Editing a minibinder against a Mycobacteriales immunity protein

The target, immunity protein 10 of a polymorphic toxin system from Mycobacteriales, or possibly one domain of it: MIADHTSGFAIDDLTVGPFAHGFGTTGDGRPYAFRTVRSSLRLEIYRADLTTDVPGPEDVVAVAEARVTDIDLDDERSVVALVRDMIPDAVPVEAAPDREMTTVRALLGRISSVIDGM

The starting minibinder, 92 residues long: SYMYILPIRWRSGGRNYLFRIQLFYDKDDNILRVASFNMYDDDDPGVDENGHHKFLKRLVVNEPFNLSDYTEDEAVLIIARFIVREMNRMIQ

Co-folded model of the target and the binder:
């Protein structure tokens, strides 16, 4: 876990490399996740008042995207700095879940229930 | 593609763990990819003064499941068994 006490920003999990991804908490307490997509890093900020155990695309309230062509994705500090700097630039979005979004969330809920019964 | 975080509380060997599993869904291919497992200590109190679980271990798997290959019931069972297997391997 990587935290910045002055802003409250944290990365709870970070995987570096060509498929960098992770999740954490913004300084104002909202969960977020990020991943590389081609030559960009996509970051999604979720609503703070999640009503489900599985945050997903229907919970997204803001998005940011930044090119990573000039970023060393194997360097933890470089990825952390990019993620931290993207959060204030995230643009609010109105999530409009499609059928695939809700179907996959339902599938994950069923998977979680099966695991709980084991 | 879409991003999901699946939290699983798992008890093994008298200890409690929290797993946060990051998944990606690509609707063009209908592939659900289990990307990584992030294992945390969830024994009481489970979290520190800042609300953060103690990190224990990460496993990167990037395992694809083509959902077109399965009925929903099959996919649920196959993916659940995969997740349990990997969590148990991480605990040993």
């Amino acid at each position: 876990m990587i935290a910045d006490h002055t802003s409250g920003f944290a990365i709870d999990d970070l995987t570096v490399g060509p498929f960098a991804h992770g999740f954490g908490t913004t300084g104002d307490g909202r969960p977020y996740a990020f991943r590389t997509v081609r030559s960009s890093l996509r970051l999604e900020i979720y609503r703070a008042d999640l009503t489900t155990d599985v945050p997903g695309p229907e919970d997204v309230v803001a998005v940011a995207e930044a090119r990573v062509t000039d970023i060393d994705l194997d360097d933890e500090r470089s990825v952390v700095a990019l993620v931290r700097d993207m959060i204030p630039d995230a643009v609010p979005v109105e999530a409009a879940p499609d059928r695939e979004m809700t179907t996959v969330r339902a599938l994950l809920g069923r998977i979680s229930s099966v695991i709980d019964g084991m | 593609s879409y991003m999901y975080i699946l939290p699983i509380r798992w008890r093994s060997g008298g200890r409690n763990y929290l797993f946060r599993i990051q998944l990606f869904y690509d609707k063009d291919d209908n592939i659900l990819r289990v990307a990584s497992f992030n294992m945390y200590d969830d024994d009481d109190p489970g979290v520190d003064e800042n609300g953060h679980h103690k990190f224990l271990k990460r496993l990167v798997v990037n395992e694809p499941f083509n959902l077109s290959d399965y009925t929903e019931d099959e996919a649920v069972l196959i993916i659940a068994r995969f997740i349990v297997r990997e969590m148990n391997r991480m605990i040993q």

The site has two main surfaces. A target helix presents hydrophobic V104, L107, L108, I111, V114 and I115, with R110 alongside, mostly to the binder's helix and first two strands. The target's strands offer the binder's sheet a more polar face, including D13, T15, H21, F23 and R35. The binder's first strand also runs along target D53 to P57.

All structures and changes in binding here come from computation, with no measurement to confirm them. Each step edits the best design so far, called the template.

Step 1 changes Y to F at position 4, and predicted affinity holds level. Either ring on this first strand lies against target V54, G56, P57, V104 and L108, so the hydroxyl appears dispensable. The backbone hydrogen bond from binder I5 to target P55 is lost without evident cost. The starting design remains the template.

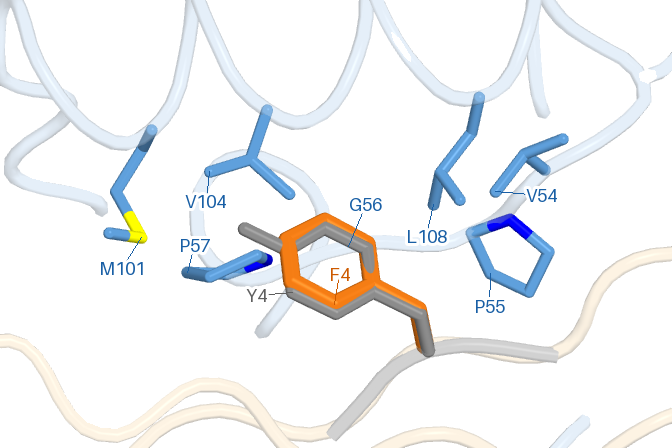
Y to F at position 4 near target V54, P57, V104 and L108, with the old side chain gray, the new one orange and target residues blue. The close-ups each come from a single predicted structure, whose polar contacts are dashed; the text follows the consensus of the predictions, so the two can differ.

Step 2 combines I to V at position 5, L to F at position 6 and L to S at position 23, giving a poorer predicted binder. In the first strand, valine keeps target F23 but loses P55, while phenylalanine adds target V54. In the second, serine only grazes target L108, which leucine had covered. Reduced hydrophobic packing may be responsible, though no edit is isolated.

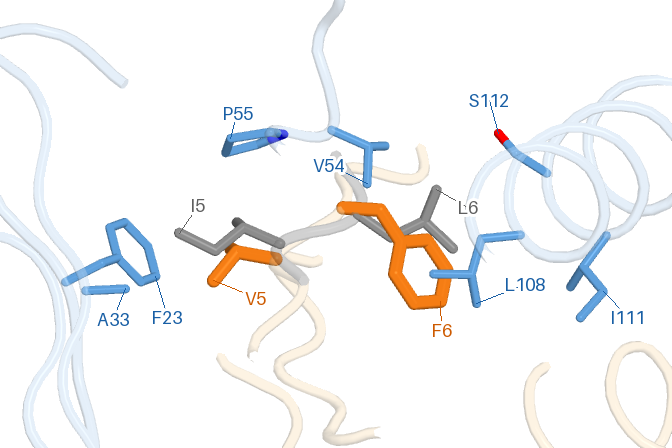
I to V at position 5 and L to F at position 6, near target F23, V54, P55 and L108.

Step 3, E to K at position 72, makes little difference to the calculation. The glutamate on the binder's helix forms a salt bridge with target R110, whereas lysine only brushes that region. Since even charge reversal is tolerated, this bridge probably contributes little by itself. The edit is not kept.

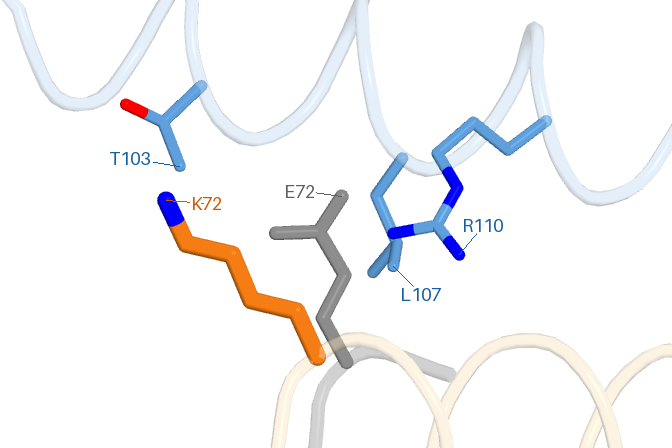
E to K at position 72, beside target T103, L107 and R110.

With F to P at position 24, step 4 matches the template in silico without replacing it. This second-strand position gives up target H21 and retains R35. Proline often disrupts strands because it lacks a backbone amide hydrogen, but it seems to be accommodated here.

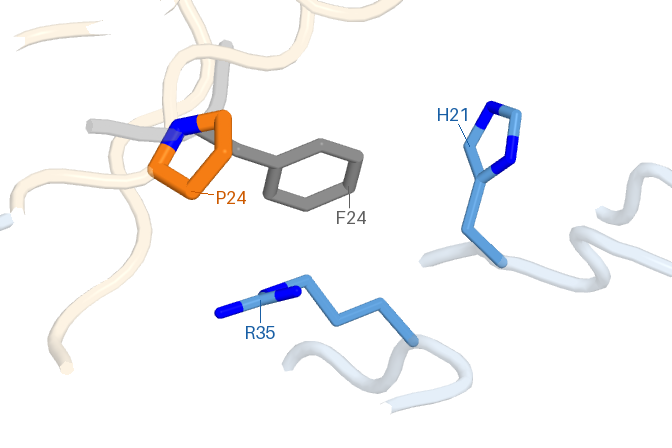
F to P at position 24, with target H21 and R35.

Step 5 makes M to V at position 87, and predicted binding is essentially unchanged. The methionine, on the binder's helix, has only a glancing contact with target I115, and valine has no lasting one. The position looks peripheral, and the template stands.

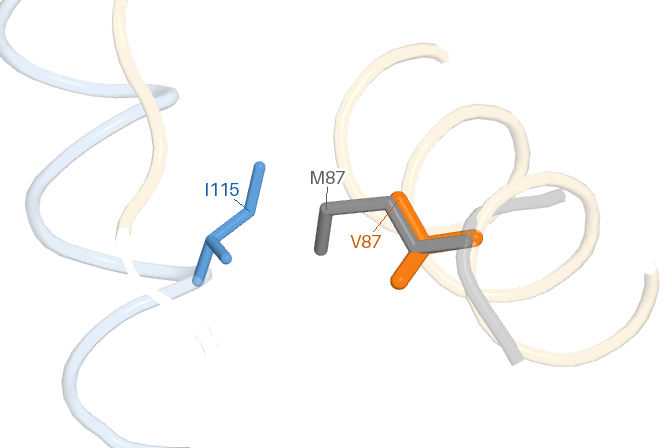
M to V at position 87, near target I115.

Step 6 brings together Y to F at position 4, K to S at position 27 and H to K at position 52, and the calculation shows no clear preference. The ring stays on target V104 and L108 but leaves V54, G56 and P57. In the binder's loops, position 27 loses its salt bridge to target D98, while K52 gains one to target D12. These effects may cancel or may each be small. None of the edits is carried forward.

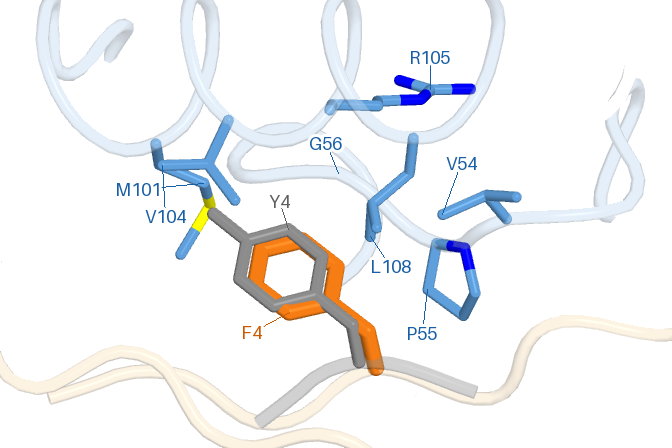
Y to F at position 4, among target V54, V104, R105 and L108.

Step 7, with S to Y at position 36, V to M at position 76 and I to F at position 83, underperforms in silico. The larger helix residues reach further, binder M76 to target L107 and binder F83 to target I111. On the third strand, however, tyrosine loses the serine's hydrogen bond to target H21, and the first strand loses bonds to target P55 and D98. The added bulk may disturb how the binder sits.

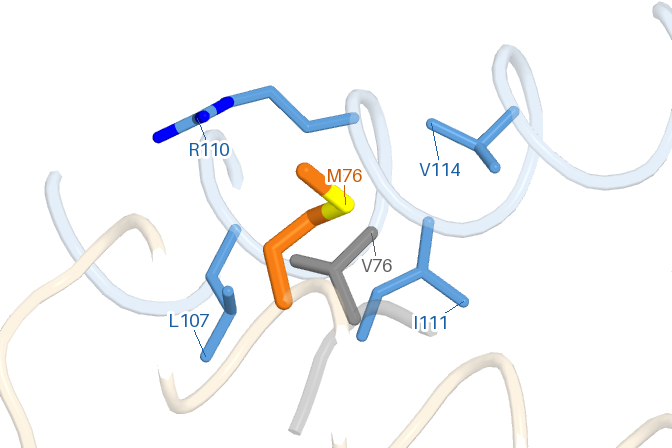
V to M at position 76, against target L107, R110, I111 and V114.

Step 8 makes R to Y at position 20, F to P at position 24 and M to L at position 90, and predicted affinity rises sharply. On the second strand, arginine lay against target F23, and tyrosine spans both F23 and D13. Neither binder P24 nor L90, on the helix, holds a persistent contact. Meanwhile binder Y2 trades its hydrogen bond to target D98 for bonds to E44 and Y46. The new ring is a plausible contributor, especially as the proline alone was neutral, but the credit cannot be assigned. All three edits enter the template.

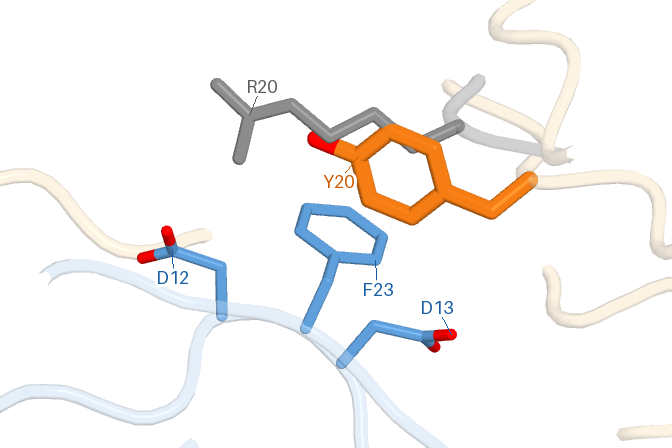
R to Y at position 20, with target D12, D13 and F23.

Step 9 combines Y to M at position 2, W to L at position 10 and S to Y at position 36, and is strongly disfavored by the calculation. Methionine keeps target P57 but cannot reproduce the hydrogen bonds to target E44 and Y46. Further along the first strand, leucine loses the tryptophan's hold on target I115 and M118. Binder Y36 meets target F19 and H21, apparently too little to offset losses at both ends of the first strand.

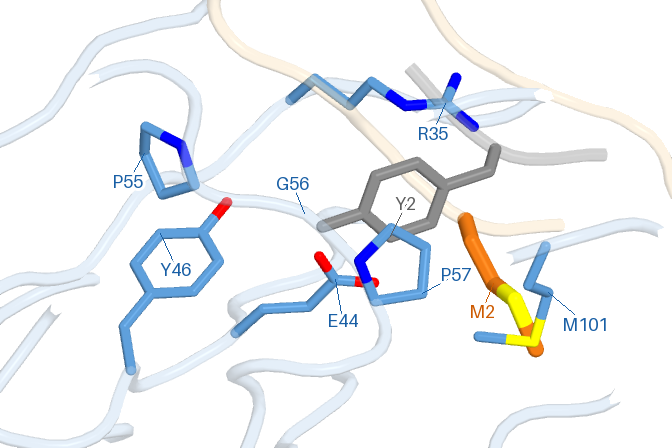
Y to M at position 2, near target E44, Y46, P57 and M101.

In step 10, Y to W at position 20 yields a much poorer predicted binder. The local contacts do not explain it, since tryptophan keeps target D13 and F23, adds H21 and hydrogen bonds to D13. Elsewhere binder Y2 loses its bond to target Y46 and binder Y4 leaves target V54, so the larger ring may shift the sheet.

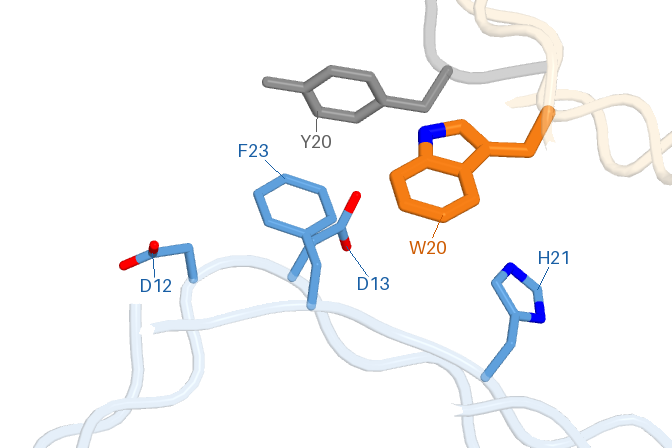
Y to W at position 20, with target D13, H21 and F23.

Step 11, D to E at position 73, leaves predicted affinity about where it was, and the template stays. The longer side chain on the helix loses the salt bridge to target R110. As at binder position 72, an individual bridge to this arginine seems expendable.

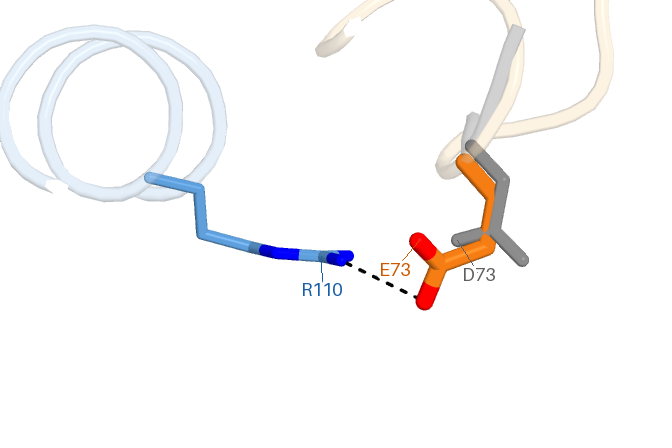
D to E at position 73, beside target R110.

Step 12 makes Y to W at position 2, E to Q at position 72 and D to S at position 73, and predicted affinity falls steeply. Tryptophan touches target E44 and Y46 but hydrogen bonds to the P55 backbone instead of to them. Both salt bridges to target R110 become hydrogen bonds from neutral side chains. The cost could lie in replacing the tyrosine, in removing both charges at once, or in both.

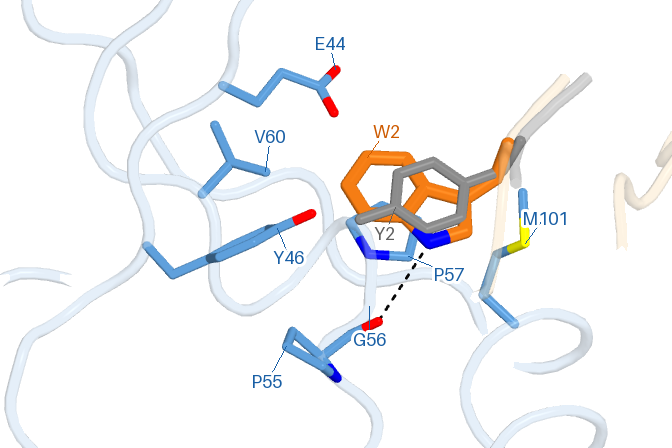
Y to W at position 2, among target E44, Y46, P55, P57 and M101.

Step 13, H to K at position 52, outperforms the template in silico. The histidine in this loop rested against target M1, while lysine donates a hydrogen bond to the backbone of target I11. A flexible, positive side chain plausibly suits this acidic stretch of the target. The same edit brought no net gain in step 6, so its benefit may depend on the rest of the design. It joins the template.

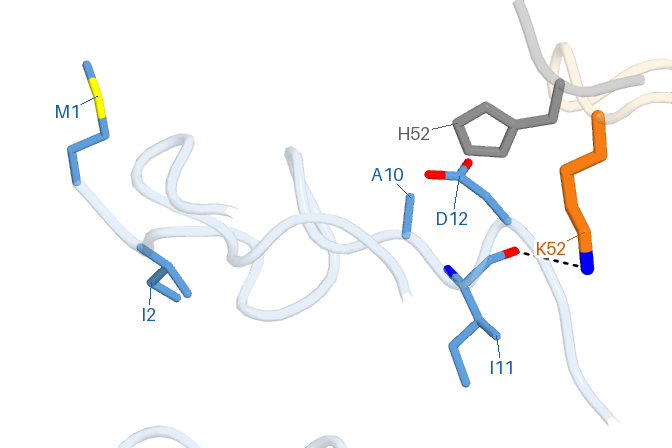
H to K at position 52, near target M1, I11 and D12.

Step 14 changes Y to N at position 40, which the calculation strongly disfavors. The third-strand tyrosine both lies against target D13 and hydrogen bonds to it. Asparagine is polar too, but seems too short to reach. Binder Y20 also loses target D13, suggesting that the two tyrosines work together around this aspartate.

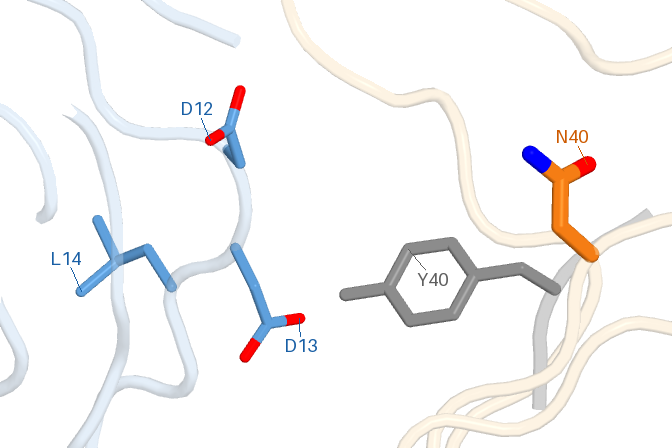
Y to N at position 40, with target D12, D13 and L14.

Step 15, L to W at position 32, underperforms by a wide margin in silico. From the third strand, leucine only skims target V104, L107 and L108, whereas tryptophan presses against these and I111. Yet binder L67 loses target L107, and binder A80 loses target I115. The indole may act as a wedge that loosens the neighboring packing.

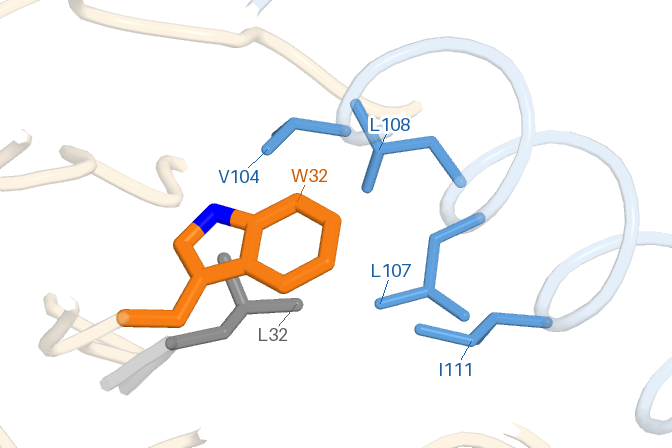
L to W at position 32, against target V104, L107, L108 and I111.

In step 16 the edit is Y to Q at position 25, and predicted affinity falls. The second-strand ring covered target M101 and V104, but glutamine finds no stable partner, and nearby binder K27 loses its salt bridge to target D98. This nonpolar patch probably prefers a broad ring to a flexible amide.

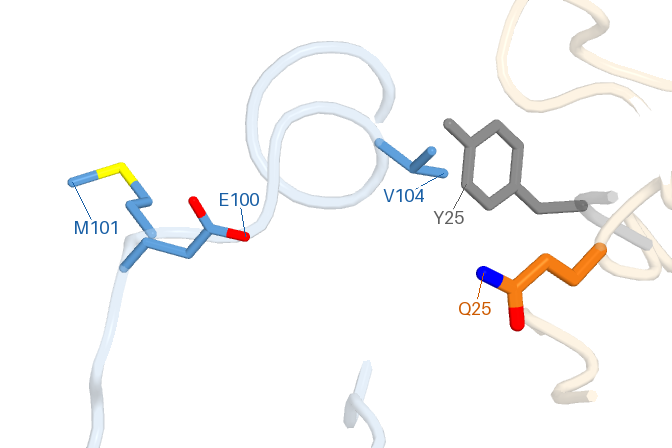
Y to Q at position 25, near target E100, M101 and V104.

Step 17 combines Y to Q at position 2, Y to A at position 20 and L to D at position 32, producing a far poorer predicted binder. Glutamine loses the whole network around target E44, Y46 and P57, although alanine still touches target D13 and F23. Aspartate makes no lasting contact, and a charge is likely unwelcome beside the target's hydrophobic helix. Any of the three could contribute.

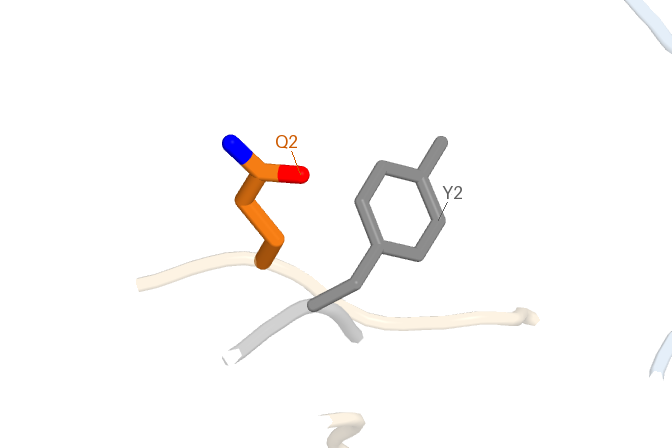
Y to Q at position 2, with the old binder laid onto the new pose and no target residue close enough to draw.

Step 18 makes L to Y at position 6, R to S at position 58 and I to R at position 79, and is heavily disfavored by the calculation. The complex cannot be modelled reliably, so the new contacts are unknown. In the template, first-strand L6 sits lightly by target L108 and I111, fourth-strand R58 hydrogen bonds to target T15, and I79 on the helix meets target I111. Adding bulk and charge at that hydrophobic surface is a possible cause.

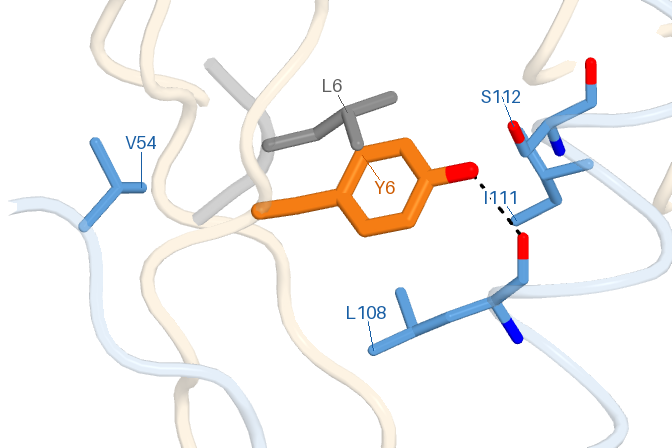
L to Y at position 6, with target V54, L108, I111 and S112.

The best design is the template from step 13, a far better predicted binder than the start, with a confidently modelled interface. It carries R to Y at position 20, F to P at position 24, H to K at position 52 and M to L at position 90.

Its sequence: SYMYILPIRWRSGGRNYLFYIQLPYDKDDNILRVASFNMYDDDDPGVDENGKHKFLKRLVVNEPFNLSDYTEDEAVLIIARFIVREMNRLIQ

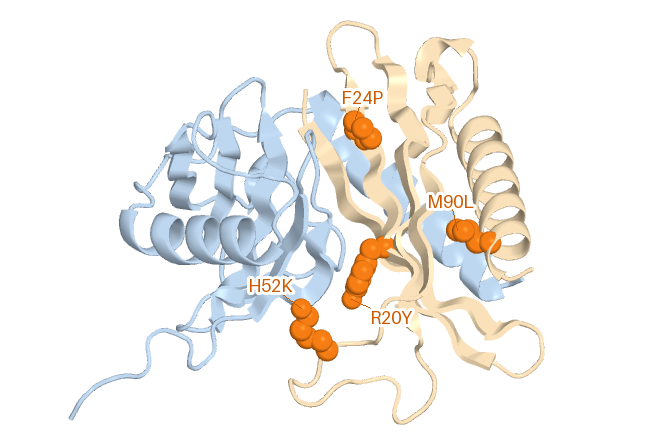
The whole final complex, with the target pale blue, the binder pale orange and side chains that differ from the start as orange spheres.

The predictions favor a binder with well-placed tyrosines on its sheet: Y40 bonded to target D13, Y20 across target D13 and F23, and Y25 over target M101 and V104. Single edits support each of these. Binder Y2, bonded to target E44 and Y46, also looks important, though it is only ever replaced alongside other edits. In this setting, lysine is preferred at binder position 52, within reach of the target's I11 backbone.

Along the target helix, the favored designs keep a hydrophobic surface of binder I8, W10, L23, V76, I79, A80, I83 and V84, with an aromatic ring at position 4 and a modest leucine at 32. Binder positions 24 and 87 tolerate the changes tried, as does either acidic partner of target R110 when edited alone. The predictions argue against replacing the interface tyrosines with smaller polar residues and, less certainly, against placing charges opposite the hydrophobic face of the helix. They also disfavor tryptophan at binder positions 20 and 32, where it touches more of the target but costs contacts elsewhere.